The target is the AraC effector-binding domain-containing protein from Chloroflexota.

Target sequence: MEPQLIDKDQIILVGFSFFGDPFKFSGGWTEENEIGRLWQRFMAYLQEAGEQVRHIKAGRGWYELHIDHPEMERTGEFEVFVGLEVERLEDVPVRLSIKILPPTKYAVFTLVGQQIVADWSKEMTDWLTRSGYQRAYAYGFQYYDERFKSMQQLDESVLDLYMPVRK
Starting nanobody, the first reference: EVKLVESGGGLVQPGGSLRLSCAASGSISDLLLIGWYRQTPGKQRDLVADILAKSNIGYGDSVKGRFTISRDNTKNTVYLQMNSLKPEDTAVYYCYGPNPDMNGYWGQGTQVTVSS

The two are predicted to dock like this:
């Protein structure tokens, strides 16, 4: 799998966070788990109060940000944030959390069909080794847009996985 | 399951106007995001306009100032008013709306052709 290399400016996100082991009471990705509950809470918030969120960027891409924790290999715990990009911060509702991602280069892996539910960690590590790049920051994110149909229609679904990189 | 049906496409001269409609089988107030994408042959779908929640509206850069999206919850319909049409606006226009559970719903599309 060969990623695209893309330079991006600062990304400002508003959304909701969860810290913990999101798979502790379930069996992994795509099952009902804390990540799924986080999305449900955020979507419910937007349905109720989303018109109060100023400057949401057009295109309405949805971000699922995974932020490493120093002990996550031992505990399984890390931070998950779900949210939307805003062009600038103005009168942000107090219930929303804010994440500001720095300007950086990203390796962007476009995942199609069953790749979406595959374990990408080895392929990403192998690419870093052969490319000479290293992770620039201890986070990555999944980017969802209109190309993602549903978990029930994966063969018609596309999403992007962003990994910040530097030489 | 929500079913979306587009209508109002057709042939129009450059500079003309069309109004597209998207009728939903379920309440559009239950859709977190509803809007319009378009696709020309051999290209990916492009955002035209959308409404997030009740009134958070976004437009694609190529249509700002010329197109207007609106919704009428009493008729369970979303509209796209297209003015100052250009040959580049020729495409199939699709209505799109996700549920809060991240399921996307697409209509079958309506053809808009801008030609002299």
């Amino acid at each position: 799998m060969e990623p695209q290399l893309i330079d991006k400016d600062q990304i400002i996100l508003v959304g909701f966070s969860f810290f913990g082991d999101p798979f502790k009471f379930s069996g992994g990705w795509t099952e009902e788990n804390e990540i799924g509950r986080l999305w449900q809470r955020f979507m419910a918030y937007l349905q109720e109060a989303g018109e109060q969120v100023r400057h949401i960027k057009a295109g309405r891409g949805w971000y699922e940000l995974h932020i490493d924790h120093p002990e996550m290999e031992r505990t399984g715990e890390f931070e998950v944030f779900v949210g939307l990009e805003v062009e600038r911060l103005e009168d942000v509702p107090v219930r929303l959390s804010i994440k500001i991602l720095p300007p950086t280069k990203y390796a962007v892996f476009t995942l199609v069909g069953q790749q979406i539910v595959a374990d990408w960690s080895k392929e990403m590590t192998d690419w870093l080794t052969r490319s000479g790049y290293q992770r620039a920051y201890a986070y990555g994110f999944q980017y969802y847009d209109e190309r993602f149909k549903s978990m029930q229609q994966l063969d018609e679904s596309v999403l992007d996985l962003y990994m910040p990189v530097r030489k | 399951e929500v079913k979306l049906v587009e209508s109002g496409g057709g042939l129009v001269q450059p500079g003309g106007s069309l109004r597209l409609s998207c009728a939903a089988s379920g309440s559009i107030s239950d859709l977190l995001l509803i809007g319009w994408y378009r696709q020309t042959p051999g290209k990916q779908r492009d955002l035209v306009a959308d409404i997030l929640a009740k009134s958070n509206i976004g437009y694609g850069d190529s249509v700002k100032g010329r197109f207007t999206i609106s919704r009428d919850n009493t008729k369970n319909t979303v509209y796209l008013q297209m003015n100052s049409l250009k040959p580049e606006d020729t495409a199939v226009y699709y209505c799109y709306g996700p549920n809060p559970d991240m399921n996307g719903y697409w209509g079958q599309g309506t053809q808009v052709t801008v030609s002299s």

Every effect on binding described here is a computed prediction, as are the structures; none has been measured in a laboratory.

The first design carries four swaps: Ser29 to Asp, Leu33 to Ile, Asp50 to Gln and Leu52 to Val. In the reference, Ser29 in the first binding loop (CDR1) makes a backbone hydrogen bond to target Gln47, and Leu33 rests against target Arg60. In CDR2, Asp50 forms a salt bridge with that same arginine, while Leu52 packs on target Trp62. The set is predicted to destabilize the complex strongly, so the reference is unchanged. The model gives no reliable placement for the new side chains. A likely contributor is the loss of charge at position 50, since neutral Gln cannot form a salt bridge with Arg60.

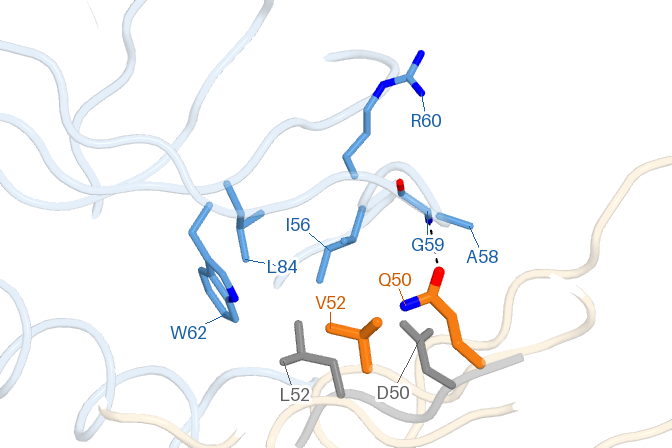
Close-up of Asp50 to Gln and Leu52 to Val near target Arg60 and Trp62, with the old side chains in gray, the new ones in orange and the target's residues in blue. These views use one predicted model apiece and draw its polar contacts as dashes; the text follows the consensus of the predictions, so the two can differ.

The second design combines Leu31 to Val, Asp50 to Asn and Ile57 to Leu. Leu31, in CDR1, only grazes target Gln47, and Ile57, in CDR2, makes similarly light contact with target Arg60. Asp50 again holds the salt bridge to Arg60. This combination is computed to be highly unfavorable and is set aside. Its new contacts cannot be read with confidence. Asn is close to Asp in size but uncharged, so the missing charge is again a plausible reason, though the other two swaps may contribute.

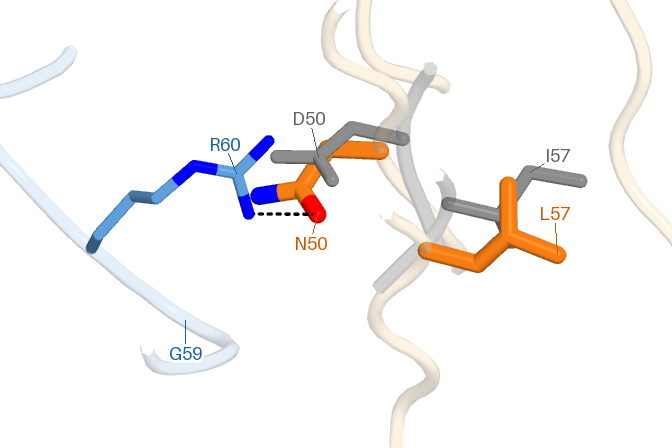
Close-up of Asp50 to Asn and Ile57 to Leu, with target Gly59 and Arg60.

Next come Ser29 to Gln, Asp30 to Glu, Leu31 to Tyr and Lys54 to Tyr. The first three lie side by side in CDR1 facing target Gln47: Ser29 through its backbone hydrogen bond, Asp30 and Leu31 through slight contact. Lys54, in CDR2, packs on target Glu51. The design is a much poorer predicted binder than the reference, which stays in place. No dependable pose shows where the replacements settle. One possible factor is that Tyr54 lacks the positive charge that Lys54 places near the acidic Glu51.

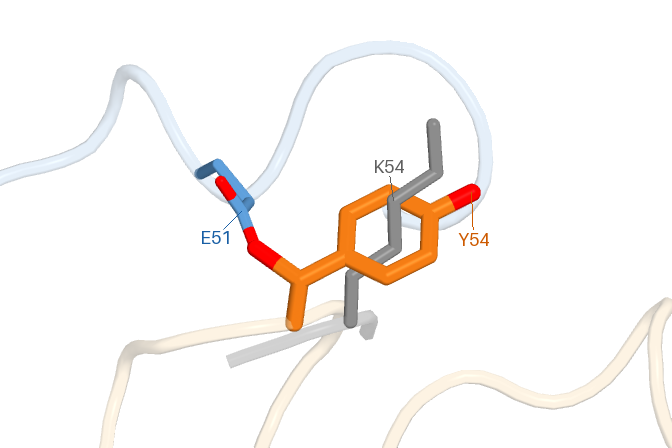
Close-up of Lys54 to Tyr beside target Glu51.

The fourth design makes the swaps Leu33 to Ser, Gly58 to Ala, Tyr59 to Phe and Tyr96 to Val. Leu33 packs on target Arg60, which Gly58 just reaches; Tyr59 lightly meets target Ala58. In CDR3, Tyr96 lies against target Glu146. The set comes out clearly behind in the prediction, and none of it is kept. The modelled positions of the new residues are too uncertain to interpret. Ser33 and Val96 are both smaller than the residues they replace, so reduced contact surface may be part of the cause.

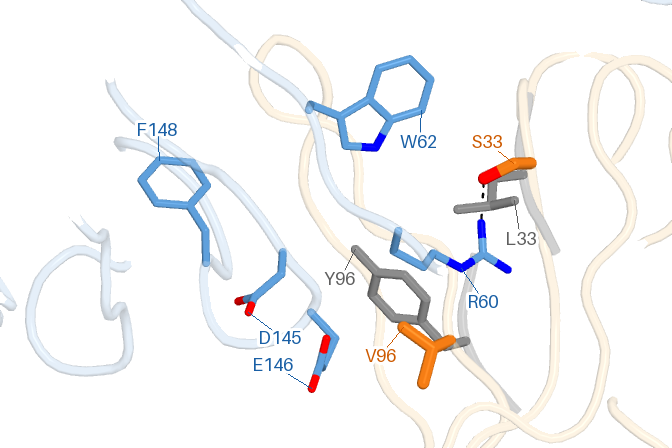
Close-up of Tyr96 to Val and Leu33 to Ser, with target Arg60, Trp62 and Glu146 among the residues drawn.

Another set pairs Asp30 to Val in CDR1 with three CDR2 swaps: Asn56 to Leu, Gly58 to Ser and Tyr59 to Leu. Asn56 is the best-connected of these residues, its side chain hydrogen bonding to target Arg60 and to the backbone of target Val53, and its own backbone bonding to Arg60 as well. Asp30, Gly58 and Tyr59 touch the target only lightly, at Gln47, Arg60 and Ala58. The predicted effect is strongly negative, leaving the reference as it was. The new arrangement is not resolved with any certainty. Even so, a leucine side chain cannot form hydrogen bonds, which probably costs the design the side-chain bonds of Asn56.

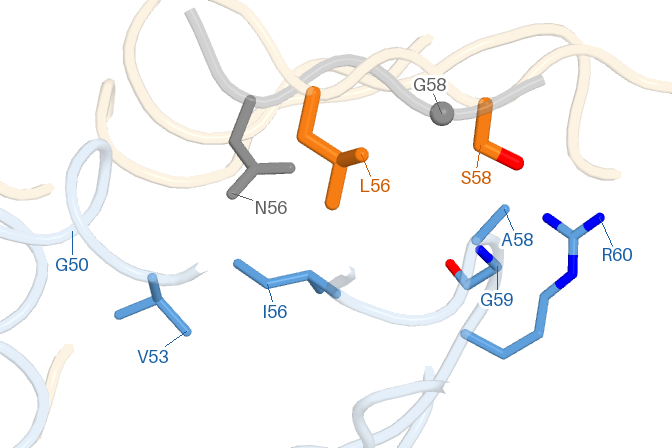
Close-up of Asn56 to Leu and Gly58 to Ser, with target Val53 and Arg60 among the residues drawn.

The sixth design has Ser29 to Pro, Leu52 to Val, Ser55 to Asn and Gly104 to His. Ser29 and Leu52 play the roles already described, at target Gln47 and Trp62. The Ser55 side chain hydrogen bonds to target Glu51, and Gly104, in CDR3, bonds backbone to backbone with target Lys149. The design is predicted to destabilize the complex by a wide margin and is dropped. Its interface is not confidently modelled. His is far bulkier than Gly, and crowding where the two backbones meet is one possible explanation.

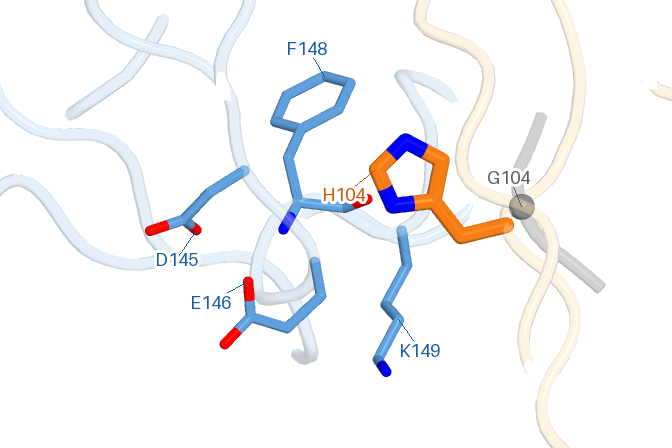
Close-up of Gly104 to His, with target Glu146, Phe148 and Lys149 among the residues drawn.

Here the swaps are Asp30 to Tyr, Leu52 to Glu, Ser55 to Arg and Gly58 to Trp. In the reference, Leu52 packs on target Trp62, Ser55 hydrogen bonds to target Glu51, and Asp30 and Gly58 make only marginal contacts, with target Gln47 and Arg60. The combination is computed to be very unfavorable, and the reference holds. Nothing firm can be said about the new contacts. Glu52 would put a negative charge where a nonpolar side chain had faced the Trp62 ring, a likely penalty among several candidates.

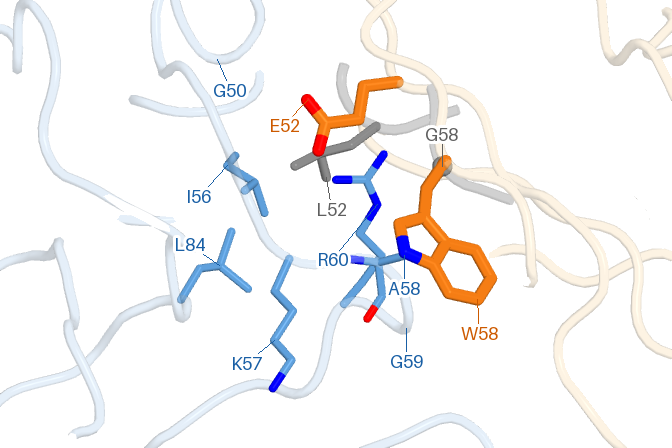
Close-up of Leu52 to Glu and Gly58 to Trp, with the variant laid onto the earlier design's pose and target Arg60 and Leu84 among the residues drawn.

The eighth design brings in glutamine three times: Leu32 to Gln, Asn56 to Gln and Asn103 to Gln. Leu32, in CDR1, packs into a nonpolar patch formed by target Met43, Leu46 and Trp62. Asn56 holds its hydrogen bonds to target Val53 and Arg60, and Asn103, in CDR3, packs on target Ser150. The design falls far behind in the prediction and is not carried forward. The replacements have no trustworthy pose. A polar amide at position 32 is poorly matched to that greasy patch, which may account for some of the loss.

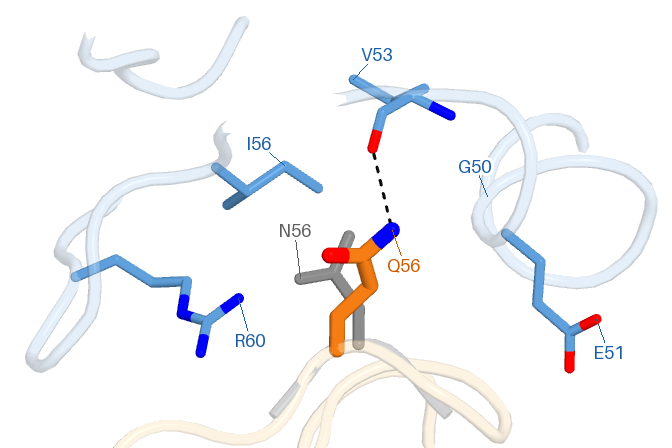
Close-up of Asn56 to Gln, with target Glu51, Val53 and Arg60 among the residues drawn.

The next set consists of Ser29 to Asp, Leu32 to Glu, Ile57 to Thr and Pro100 to Lys. Leu32 sits in the same nonpolar patch, Ser29 keeps its backbone bond to target Gln47, Ile57 touches target Arg60 slightly, and Pro100, in CDR3, skims target Met43 and Gln47. It is a far poorer predicted binder, so the starting sequence remains the reference. The model leaves the new side chains unsettled. A charged Glu32 among Met43, Leu46 and Trp62 is the most evident mismatch, though the four swaps are not separated.

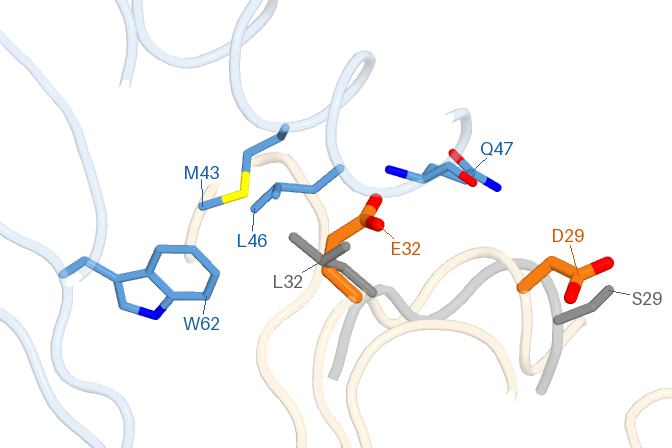
Close-up of Leu32 to Glu and Ser29 to Asp, with target Met43, Leu46, Gln47 and Trp62.

The tenth design joins Ser55 to Thr, Asn56 to Thr, Tyr96 to Ile and Gly104 to Tyr. The residues replaced are the hydrogen-bonding pair Ser55 and Asn56, Tyr96 against target Glu146, and Gly104 with its backbone bond to target Lys149. The predicted effect is plainly negative, and the swaps are discarded. No confident picture of the altered interface emerges. As with His, a large Tyr104 may crowd a spot where Gly fits closely.

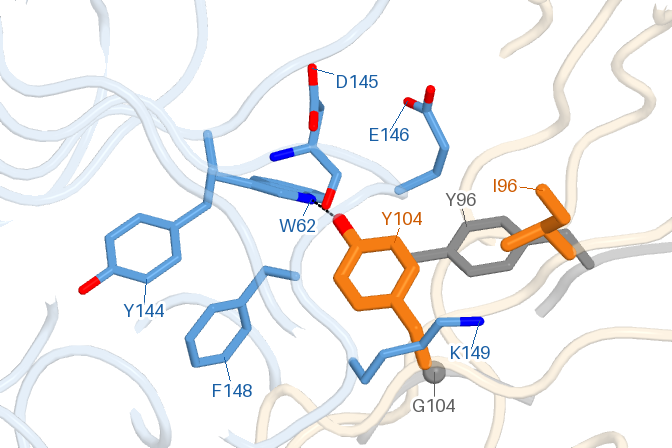
Close-up of Gly104 to Tyr and Tyr96 to Ile, with target Glu146, Phe148 and Lys149 among the residues drawn.

Four CDR3 swaps follow: Asn99 to Asp, Pro100 to Leu, Met102 to Arg and Gly104 to Ser. Asn99 has no steady contact, and Pro100 brushes target Met43 and Gln47. Met102 packs on target Met43 and Tyr144, while Gly104 keeps its backbone bond to target Lys149. The design is predicted to stabilize the complex strongly, and all four swaps enter the new reference. Leu100 now packs on Met43 and Gln47, Arg102 on Trp39 and Met43, and Asp99 lightly meets Met43. Ser104 keeps the backbone pairing with Lys149, packs on that residue, and adds a side-chain hydrogen bond to the backbone of target Phe148. That extra polar contact may help, but the set does not isolate it.

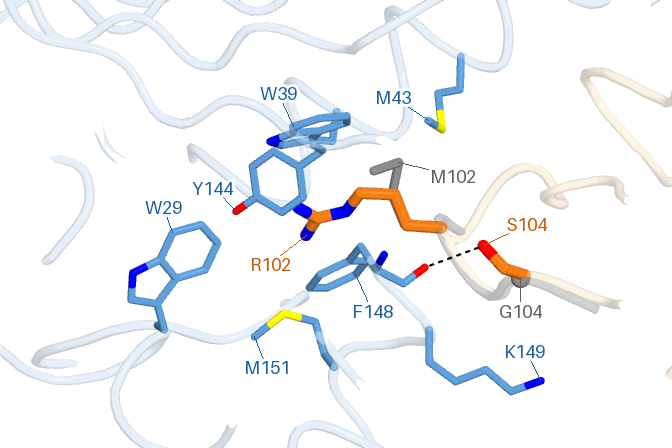
Close-up of Met102 to Arg and Gly104 to Ser, with target Trp39, Met43, Phe148 and Lys149 among the residues drawn.

On this new reference, the twelfth design makes the swaps Leu31 to Phe, Ala53 to Gly, Leu100 to Pro and Arg102 to Met. Leu31 touches target Gln47 lightly, Ala53 packs on target Gly50, and Leu100 and Arg102 have the contacts just described. The set is computed to be clearly unfavorable and is rejected. Phe31 finds no steady partner, Gly53 and Pro100 make only faint contact, and Met102 packs on target Met43, Trp62 and Tyr144. Lys54 and Ser55 gain backbone hydrogen bonds to target Glu51, but Leu32 loses its packing on Met43 and Trp62. That lost nonpolar contact may outweigh the gains.

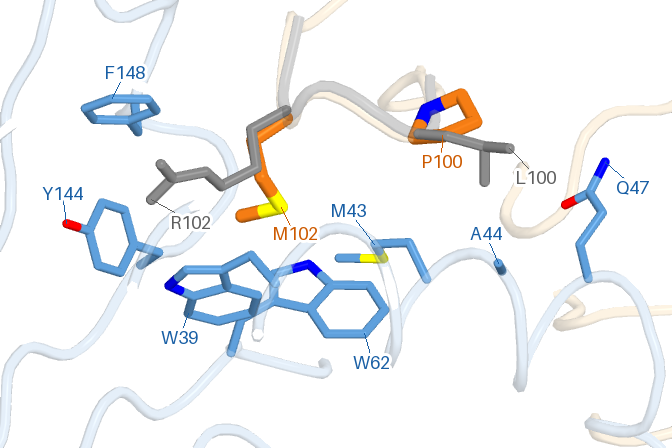
Close-up of Arg102 to Met and Leu100 to Pro, with target Trp39, Met43, Trp62 and Tyr144 among the residues drawn.

The same Leu100 to Pro and Arg102 to Met return in the next design, now with Pro98 to Leu. Pro98, in CDR3, has no steady target contact in the reference. This design comes out far ahead in the prediction, and its three swaps are carried forward alongside Asp99 and Ser104. Leu98 packs on target Trp62, and Met102 reaches Trp39, Met43 and Tyr144, while Pro100 returns to light contact. The backbone bond to target Gln47 passes from Ser29 to Asp30, and Tyr37 gives up a hydrogen bond to target Glu146. Leu98 adds nonpolar contact with an aromatic residue, a reasonable but unisolated source of the gain.

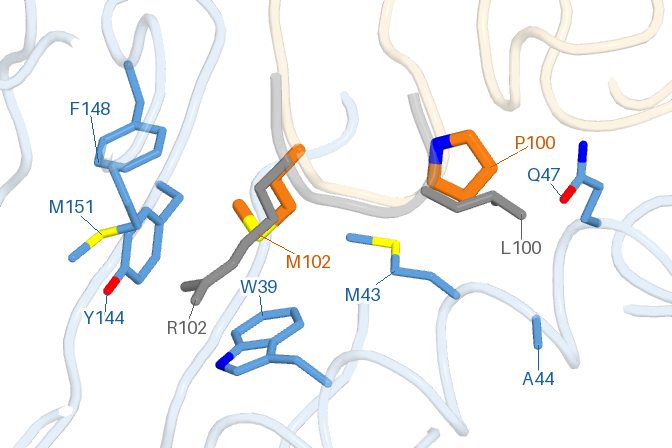
Close-up of Arg102 to Met and Leu100 to Pro, with target Trp39, Met43, Gln47 and Tyr144 among the residues drawn.

The fourteenth design tests Lys54 to Leu, Met102 to Gln, Asn103 to Asp and Tyr105 to Trp. Lys54 now touches target Glu51 only lightly, Met102 packs on target Trp39, Met43 and Tyr144, and Asn103 and Tyr105 skirt the loop around target Lys149. It is a plainly poorer predicted binder, and the reference stands. Gln102 loses the Tyr144 contact, and Ser104 no longer packs on Lys149. Asp103 does pack on target Ser150, Leu54 and Trp105 remain marginal, and the Gln47 backbone bond shifts back to Ser29. Polar Gln is probably less suited than Met to the mostly nonpolar surroundings of position 102.

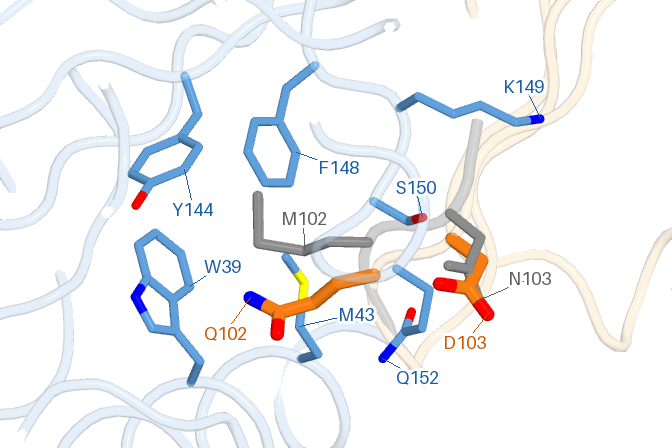
Close-up of Met102 to Gln and Asn103 to Asp, with target Trp39, Met43, Tyr144 and Ser150 among the residues drawn.

Next, Leu52 to Tyr, Ala53 to Gly and Tyr59 to Thr alter CDR2, and Tyr105 to Ser alters CDR3. Leu52 has light contacts with target Ile56, Arg60, Trp62 and Leu84; Ala53 packs on target Gly50; Tyr59 and Tyr105 barely meet target Ala58 and Lys149. The predicted effect is strongly negative, so nothing is kept. Tyr52 actually packs widely, on target Leu46, Gly50, Ile56 and Trp62, and Pro100 packs on Gln47. Gly53, however, loses steady contact, Thr59 and Ser105 stay marginal, and Ser104 stops packing on Lys149. Asn56 also loses its side-chain hydrogen bonds to the backbones of Gly50 and Val53, a loss that the added aromatic surface may not repay.

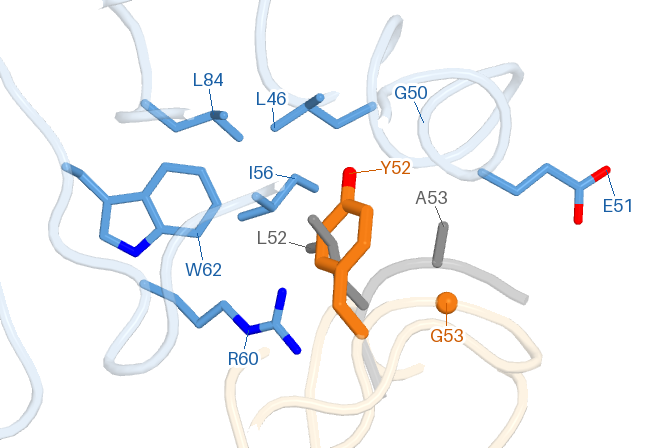
Close-up of Leu52 to Tyr and Ala53 to Gly, with target Leu46, Gly50, Ile56 and Trp62 among the residues drawn.

The last design keeps to CDR2, with Lys54 to Arg, Ser55 to Gln and Ile57 to Phe. Lys54 and Ser55 both touch target Glu51 lightly, and Ile57 does the same with target Arg60. The result is computed to be roughly neutral, and the reference is retained without these swaps. The Arg54 side chain hydrogen bonds to the backbone of target Gln47, and Leu52 packs on Ile56 and Arg60, while Gln55 and Phe57 remain peripheral. Arg preserves the positive charge of Lys, which fits a small net effect, but the contacts do not explain why the gains count for so little.

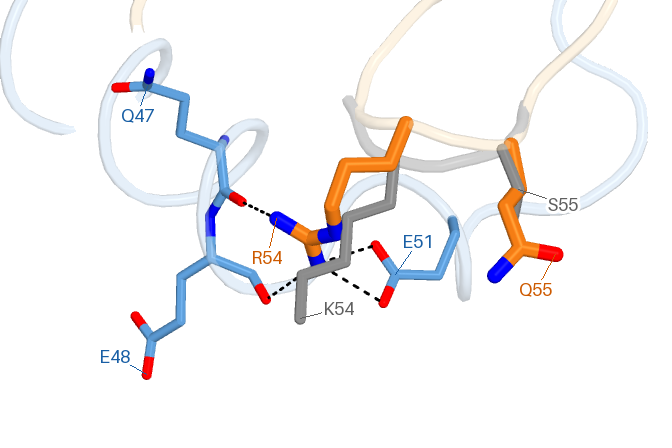
Close-up of Lys54 to Arg and Ser55 to Gln, with target Gln47, Glu48 and Glu51.

The best predicted design is therefore the reference set by the thirteenth design. It differs from the starting nanobody by Pro98 to Leu, Asn99 to Asp and Gly104 to Ser, and is predicted to bind far better than that start.

Final sequence: EVKLVESGGGLVQPGGSLRLSCAASGSISDLLLIGWYRQTPGKQRDLVADILAKSNIGYGDSVKGRFTISRDNTKNTVYLQMNSLKPEDTAVYYCYGLDPDMNSYWGQGTQVTVSS

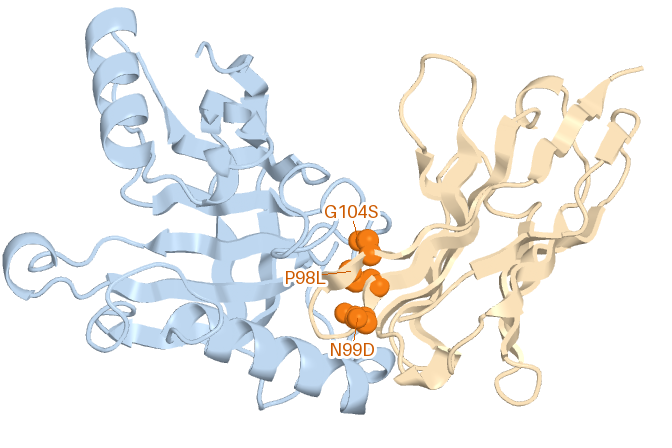
The whole final complex, with the target in pale blue, the binder in pale orange and the side chains that differ from the start shown as orange spheres.

Taken together, the predictions favor a binder that matches a nonpolar patch flanked by charged and hydrogen-bonding sites. Leu32, Leu98 and Met102 carry the nonpolar part, against target Met43, Leu46, Trp62 and their neighbors. Gln or Glu at position 32 and Gln at 102 appear only in designs that fall behind; Arg102 occurs in one improved set, but the best design has Met. Position 52 favors Leu over Val, Glu or Tyr, and position 53 favors Ala over Gly.

Around target Arg60, the predictions favor a negative charge at position 50, where neutral Gln and Asn both accompany large losses. They also favor Asn at 56, with its side-chain hydrogen bonds; Leu, Gln and Thr there all belong to poorer designs. Leu33 is best left alone, as is Tyr96 beside target Glu146. At position 54, near target Glu51, a positive charge looks preferable: Arg is tolerated, whereas Tyr and Leu come with losses.

Position 104 favors a small residue that keeps the backbone pairing with target Lys149. Ser, which can also bond to Phe148, is part of the best design, while bulky His and Tyr are best avoided. Because swaps were always made in groups, these are leanings for each position, not separately proven effects.